# Recognition of YbaB by a helical minibinder

A tryptophan near the amino terminus of the conserved DNA-binding protein YbaB, from *Williamsia sterculiae*, offers a partner both a broad aromatic face and a hydrogen-bond donor. It lies at one end of a largely helical site, approached here by an 84-residue minibinder.

Target sequence: MVPSNRWDDMFAAVQAQRAELHRVSEIMQAATAEATSTDRLVGVTVDARGRLVDLRIDPLAARRHRADVLSTMIVELVAQADDAMQQRRDELIAATEELRPSWEDVR

Starting binder: QDFKEKLYKIYEKMLEMVKEMRERKESGEMTEEEERELKKLFMEEWDELFKIYEELVFFGGDDEEMEEVIEEPLNQFKAFFKEQ

Co-folded model of the target and the binder:
């Protein structure tokens, strides 16, 4: 009837696609990205939604930087970390797209 | 939500497509070419459904209800093949 190997292969590919998305989702739910100041005295960590989940400020940072400068640095570091997270997301999504079946073999 | 509404529309369309294929196959009113075209159209709808679901997942909308929404049409389609 339908060539079973083509449709069986397609169902397997769909299941692989779903499994990969599930794997990516689990990775993203646990994922964090970090950014660190040039002097390494300030570090931020964000989660997959860009929320700040850790902020490290070395005591020397407060001596070296005024509060308004430190605040600006933190905002910029959060943006950097979020950009890194976005890049990671794009890489994981690309893996999911590689599992997309071809419909040209449908019989 | 707008994403959920789009998912349900495609979901309903896909279930109707499986129902149509089953009915026409049982009645003998479907050629092999028509069956092939309907199967292809079903998988094209799957692509659209899965794209919307991916966006929902990445924007933090992982939802057991939505997981069932994407699975049900595929399960019914797979069952149709097993009946062959």
């Amino acid at each position: 009837m339908v060539p079973s190997n083509r449709w069986d292969d397609m169902f397997a590919a769909v299941q692989a696609q779903r499994a990969e998305l599930h794997r990516v989702s689990e990775i993203m739910q646990a994922a964090t990205a970090e950014a660190t100041s040039t002097d390494r005295l300030v570090g931020v960590t964000v989660d997959a939604r860009g929320r700040l989940v850790d902020l490290r400020i070395d005591p020397l940072a407060a001596r070296r930087h005024r509060a308004d400068v430190l605040s600006t640095m933190i905002v910029e570091l959060v943006a950097q970390a979020d950009d890194a997270m976005q890049q990671r997301r794009d890489e994981l999504i690309a893996a999911t797209e590689e599992l997309r079946p071809s419909w040209e073999d449908v019989r | 939500q707008d994403f959920k509404e789009k998912l349900y529309k495609i979901y309903e369309k896909m279930l109707e497509m499986v129902k149509e294929m089953r009915e026409r196959k049982e009645s003998g009113e479907m050629t092999e070419e028509e069956e092939r075209e309907l199967k292809k159209l079903f998988m094209e709808e799957w692509d659209e459904l899965f794209k919307i679901y991916e966006e929902l997942v990445f924007f933090g909308g992982d939802d057991e209800e939505m997981e069932e929404v994407i699975e049900e049409p595929l399960n019914q389609f797979k069952a149709f093949f097993k009946e062959q």

All structures and effects described here are computed, and none is confirmed by experiment. Each mutant is compared with the baseline, the best design up to that point. Residues belong to the binder unless assigned to the target.

## 1. M43V and F81M

With M43V and F81M, the binder is expected to bind about as tightly as before. In helix 2, valine keeps the contact with target W103 and exchanges target M10 for target W7. In helix 3, M81 meets target W7 as phenylalanine does. Neither substitution is kept.

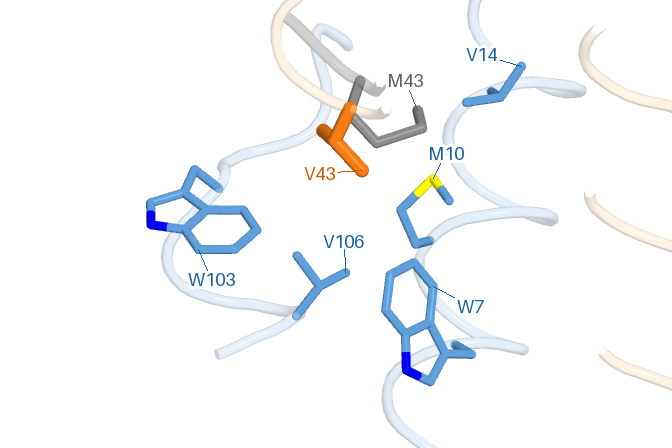
M43V beside target W7, M10 and W103, with the old side chain gray, the new one orange and target residues blue. Throughout, dashed lines are the polar contacts of just the one model drawn; only those that persist from model to model count as bonds in the text.

## 2. F50L

With F50L in place, the binder is predicted to fall far below the baseline. The F50 ring, in helix 2, lies against target Q17, R18 and L21. Leucine may cover too little of this surface, but the mutant cannot be placed reliably. F50 stays.

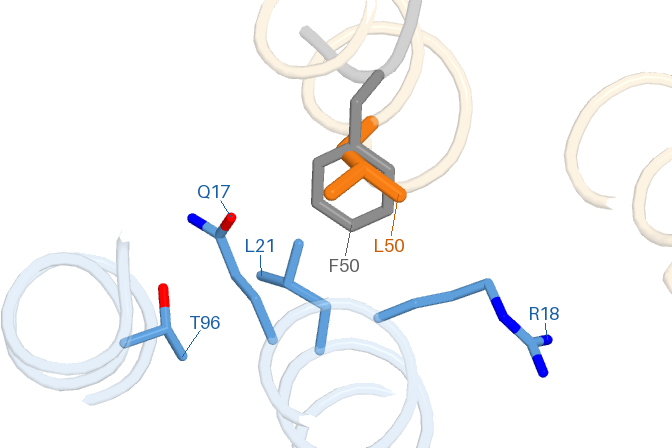
F50L with target Q17, R18, L21 and T96.

## 3. F50I

Introduced into this binder, F50I impairs predicted binding and is discarded. Its bound arrangement is also uncertain, but a second loss with an aliphatic residue suggests that hydrophobicity alone cannot replace the flat ring.

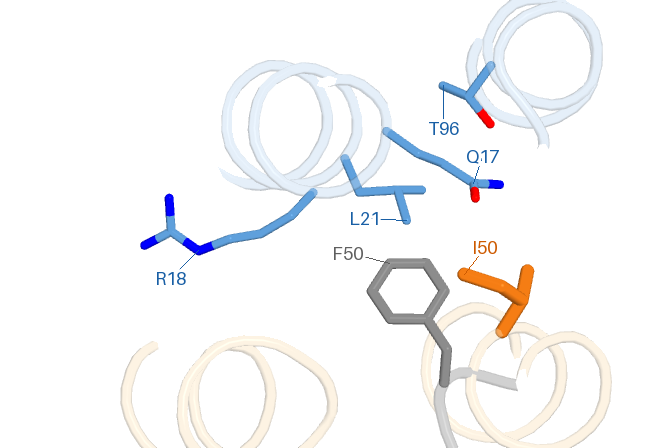
F50I with target Q17, R18, L21 and T96.

## 4. E54D

If the binder acquires E54D, the complex is expected to be far less stable. E54, in helix 2, rests against target L21. Aspartate keeps the charge on a shorter stem, perhaps sacrificing nonpolar contact, though no dependable structure shows this. E54 remains.

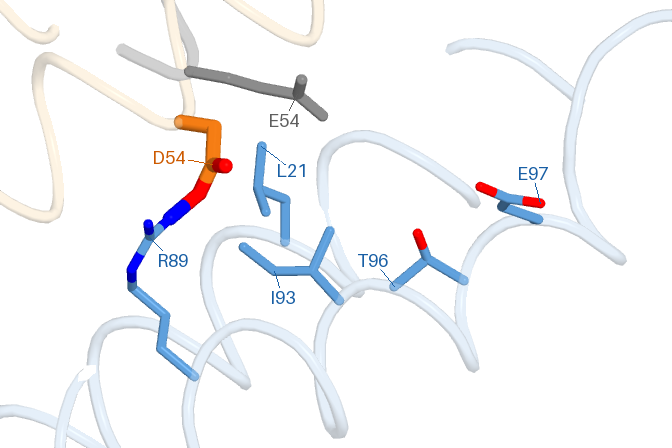
E54D with target L21, I93 and T96.

## 5. F58L

Set against the baseline, the F58L mutant shows superior computed binding. Near the end of helix 2, leucine preserves contacts with target L21, V24, R89 and I93, and trades target M28 for target S25. Loop residue D62 also gains a hydrogen bond to that serine. The smaller side chain may fit more easily between the target's helices, and this mutant becomes the baseline.

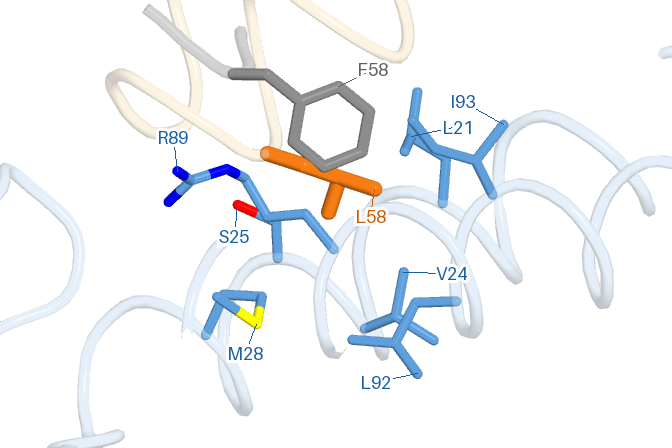
F58L among target L21, V24, S25, M28, R89 and I93.

## 6. E54L

With E54L, the binder is expected to bind more tightly. In the baseline, glutamate touches target L21 and hydrogen-bonds to target T96. Leucine gives up that bond and nestles against target L21, V24 and T96, a mostly nonpolar patch that plausibly prefers hydrocarbon to a carboxylate. E54L is carried forward.

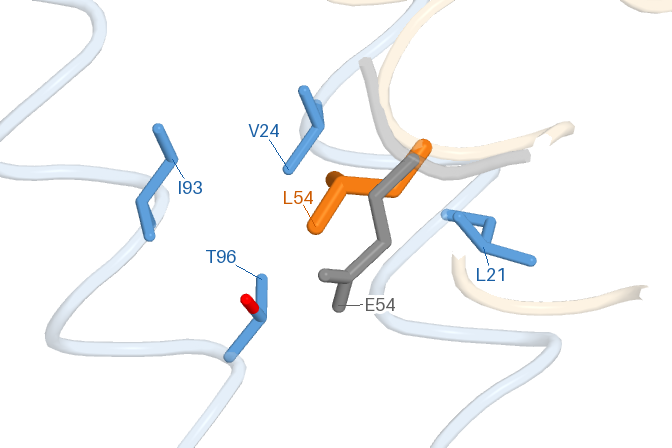
E54L with target L21, V24 and T96.

## 7. E44T

With E44T in place, the binder roughly matches the baseline in predicted binding. E44, in helix 2, only grazes target W103, and threonine makes no lasting contact, so little seems at stake. The substitution is dropped.

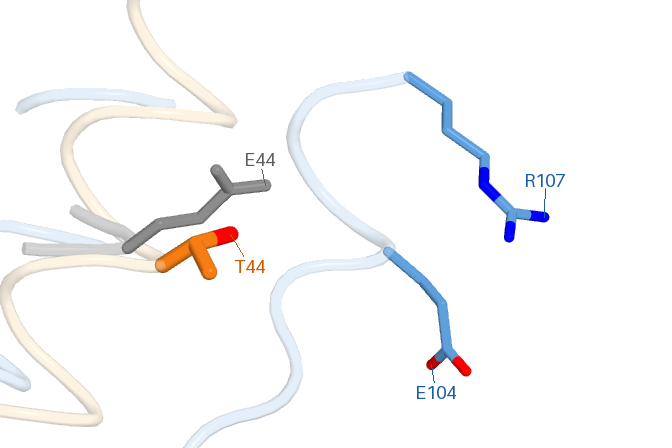
E44T with target E104 and R107.

## 8. F59T

F59T has little effect on modelled binding. Phenylalanine, at the end of helix 2, leans on target R89, whereas threonine merely brushes target A48, R49 and R89. The ring appears dispensable, but the baseline is unchanged.

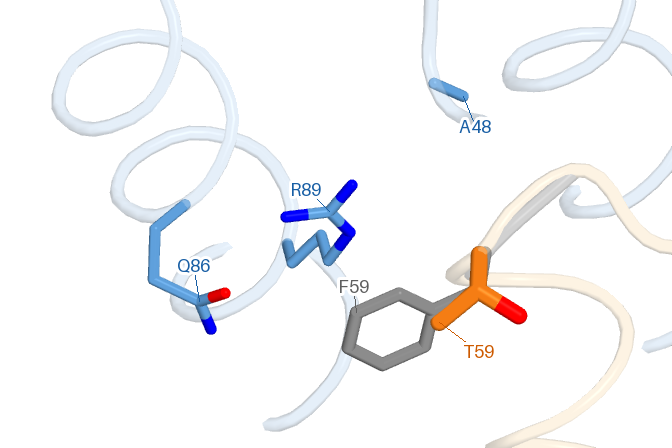
F59T with target A48, Q86 and R89.

## 9. F50L

If the present baseline acquires F50L, the complex is predicted to be much less stable. Leucine still reaches target Q17 and L21, so its own partners do not explain the loss. Farther along, L58 leaves target V24, and G60 and G61 lose backbone hydrogen bonds to target Q29. The ring may therefore help seat the helix and its following loop. F50 is retained.

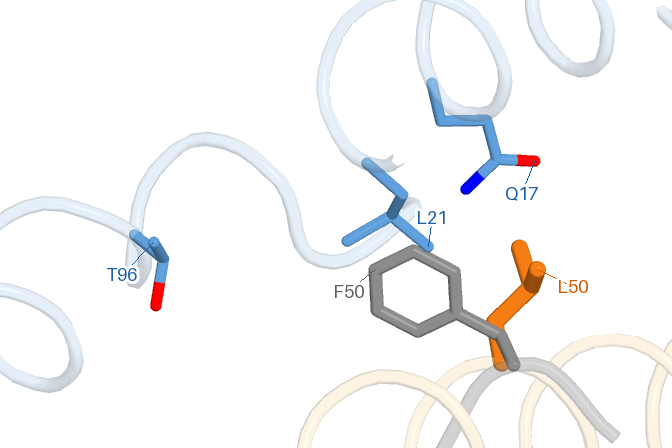
F50L with target Q17, L21 and T96.

## 10. E32D and M43R

The mutant carrying E32D and M43R is barely distinguishable from the baseline in computed binding. Neither acid at position 32 engages the target steadily, and R43 lies against target W103 as methionine does. M21 and E35 gain contacts with target W7, perhaps offsetting those lost by D47 and L54. The pair is set aside.

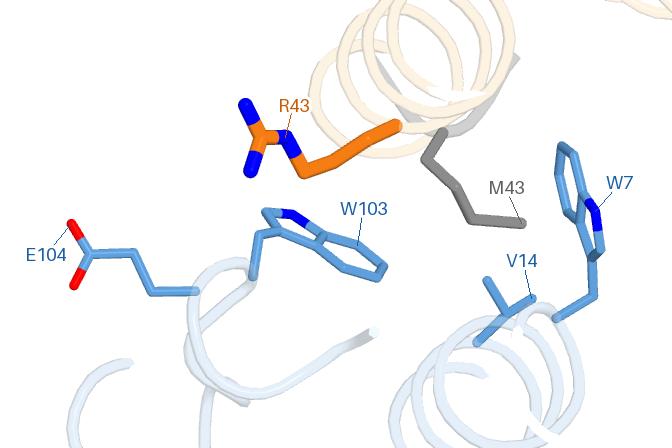
M43R with target W7, W103 and E104.

## 11. L58Y

With L58Y, the binder is expected to bind far less tightly. L58 sits among target V24, R89, L92 and I93, its backbone hydrogen-bonded to the arginine. Tyrosine yields no trustworthy structure, but its bulk and hydroxyl may both be hard to accommodate there. Leucine stays.

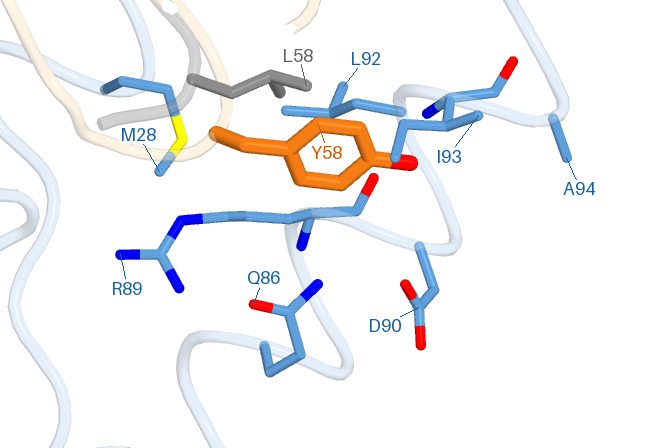
L58Y, laid onto the earlier design's pose, with target M28, R89, L92 and I93.

## 12. F50Y and L58N

With F50Y and L58N in place, the binder is predicted to underperform the baseline by a wide margin. One adds a hydroxyl to the ring beside target Q17 and L21, and the other puts an amide in a largely nonpolar recess. The mutant's placement is unresolved, and neither substitution can be blamed alone. Both are discarded.

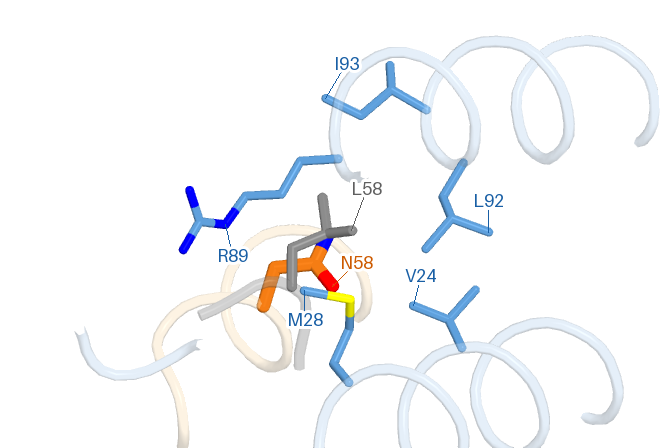
L58N, laid onto the earlier design's pose, with target V24, R89, L92 and I93.

## 13. E71Q

Introduced into helix 3, E71Q leaves predicted binding essentially unchanged. Glutamine keeps the contact with target R18 and adds a hydrogen bond to it, suggesting that a neutral polar group serves about as well as the acid. The baseline keeps E71.

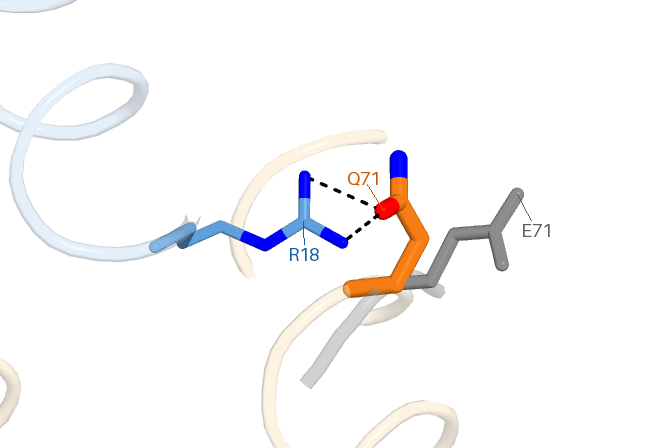
E71Q with target R18.

## 14. R36E and F81M

If the binder acquires R36E and F81M, the complex is expected to be more stable. R36, in helix 2, has no persistent partner, whereas E36 hydrogen-bonds to target W7 and meets target R107, where a negative charge should be more welcome. M81 keeps the contact with target W7 and also reaches target F11. Neither is tested alone, so the credit belongs to the pair, and both enter the baseline.

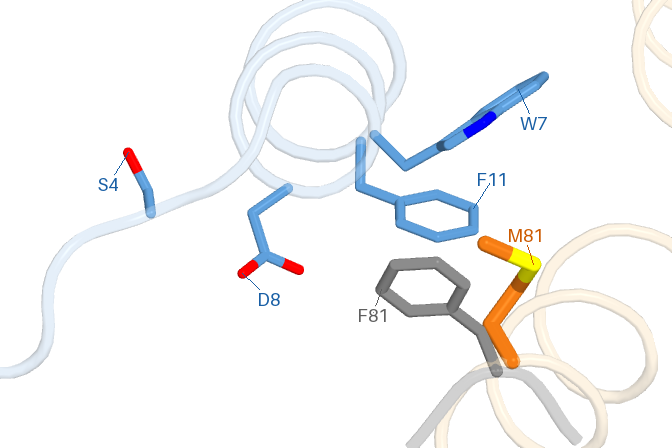
F81M with target W7 and F11.

## 15. K78E

Set against the baseline, K78E shows much the same computed binding and is not kept. Lysine and glutamate both rest on target F11 from helix 3, probably through their methylene groups, which would make the terminal charge unimportant.

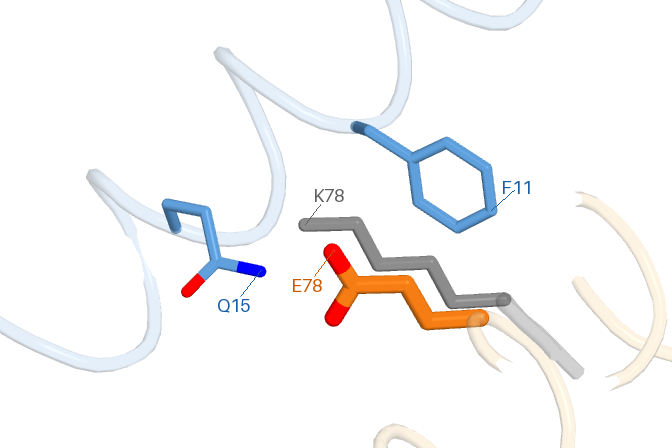
K78E with target F11 and Q15.

## 16. V57S

With V57S, the binder is expected to bind less tightly. V57, in helix 2, spans target V24 and S25, while serine retains only the latter. Loss of the nonpolar contact between the two valines is the likely cost, and V57 stays.

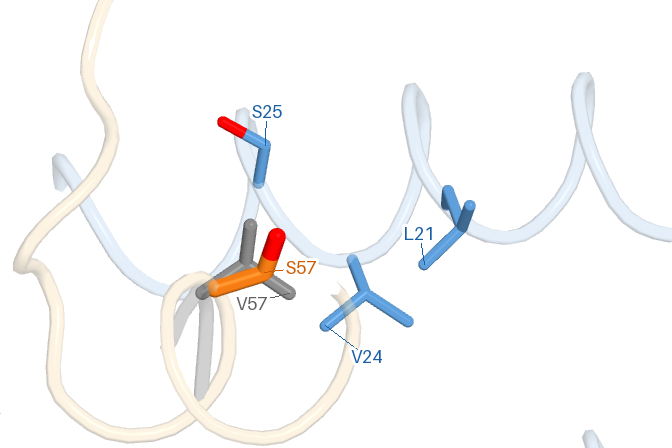
V57S with target L21, V24 and S25.

## 17. F50L and Y53R

With F50L and Y53R in place, predicted binding falls far short of the baseline. Both helix 2 positions still touch target L21, but position 50 loses target T96, and K39 and M43 part from target W7. The earlier F50L mutants suggest that leucine could account for the decline, leaving the effect of Y53R unknown. Neither is kept.

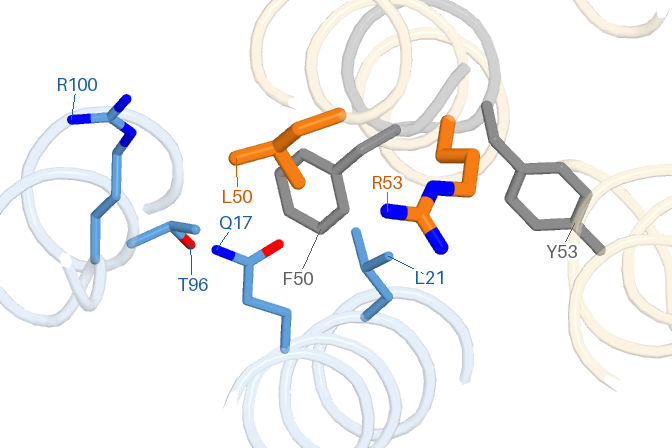
F50L and Y53R with target Q17, L21, T96 and R100.

## 18. M43V

Introduced alone into this baseline, M43V improves predicted binding and is kept. Methionine contacts target W7 and W103, whereas valine contacts target W7 and M10. Nearby, E36 settles against target W7, W46 against target Q17, and K40 against target W103, which D47 releases. The compact side chain may let its neighbors fit better. Its neutral showing alongside F81M in the first mutant suggests that the benefit depends on the substitutions acquired since.

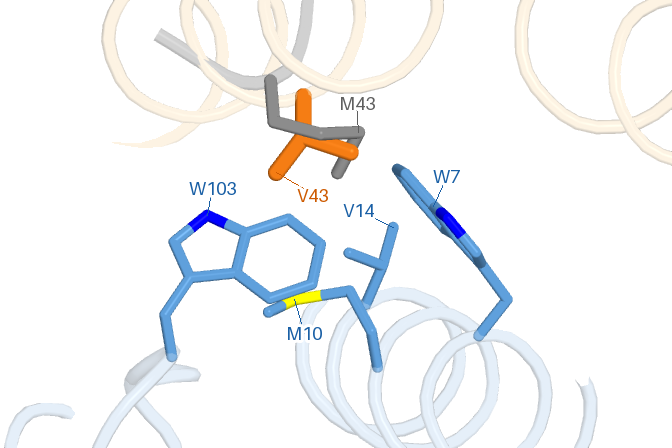
M43V with target W7, M10, V14 and W103.

## What the target asks of a binder

The best design carries R36E, M43V, E54L, F58L and F81M. It is predicted to bind far better than the starting binder, through a confidently modelled interface.

Final binder: QDFKEKLYKIYEKMLEMVKEMRERKESGEMTEEEEEELKKLFVEEWDELFKIYLELVLFGGDDEEMEEVIEEPLNQFKAFMKEQ

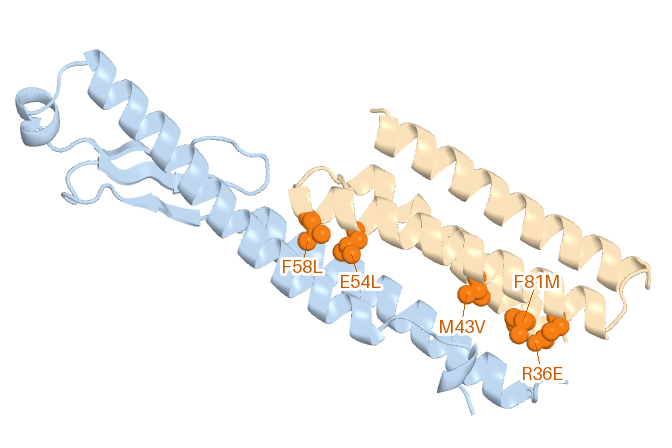
The whole final complex, with the target pale blue, the binder pale orange and side chains that differ from the start as orange spheres.

The predictions favor a nonpolar face on helix 2, directed at target L21, V24 and their neighbors. Position 50 does best with phenylalanine, position 54 with leucine, and position 57 with valine rather than serine. At position 58, leucine suits the recess formed by target V24, R89, L92 and I93 better than either aromatic residue tried.

Around target W7, the predictions favor E36 and M81 together, with a compact valine at 43 in that setting. Polar contacts flank the core in the model, including salt bridges from D47 to target R100 and from E71 to target R18, although D47 is untested and glutamine is tolerated at 71. Positions 32, 44, 59 and 78 also accept the substitutions tried.

The changes to avoid, on these predictions, are leucine or isoleucine at 50, an acid at 54 (especially aspartate), serine at 57, tyrosine at 58, and the pairing of F50Y with L58N. Across this core, a side chain's shape appears to matter along with its hydrophobicity.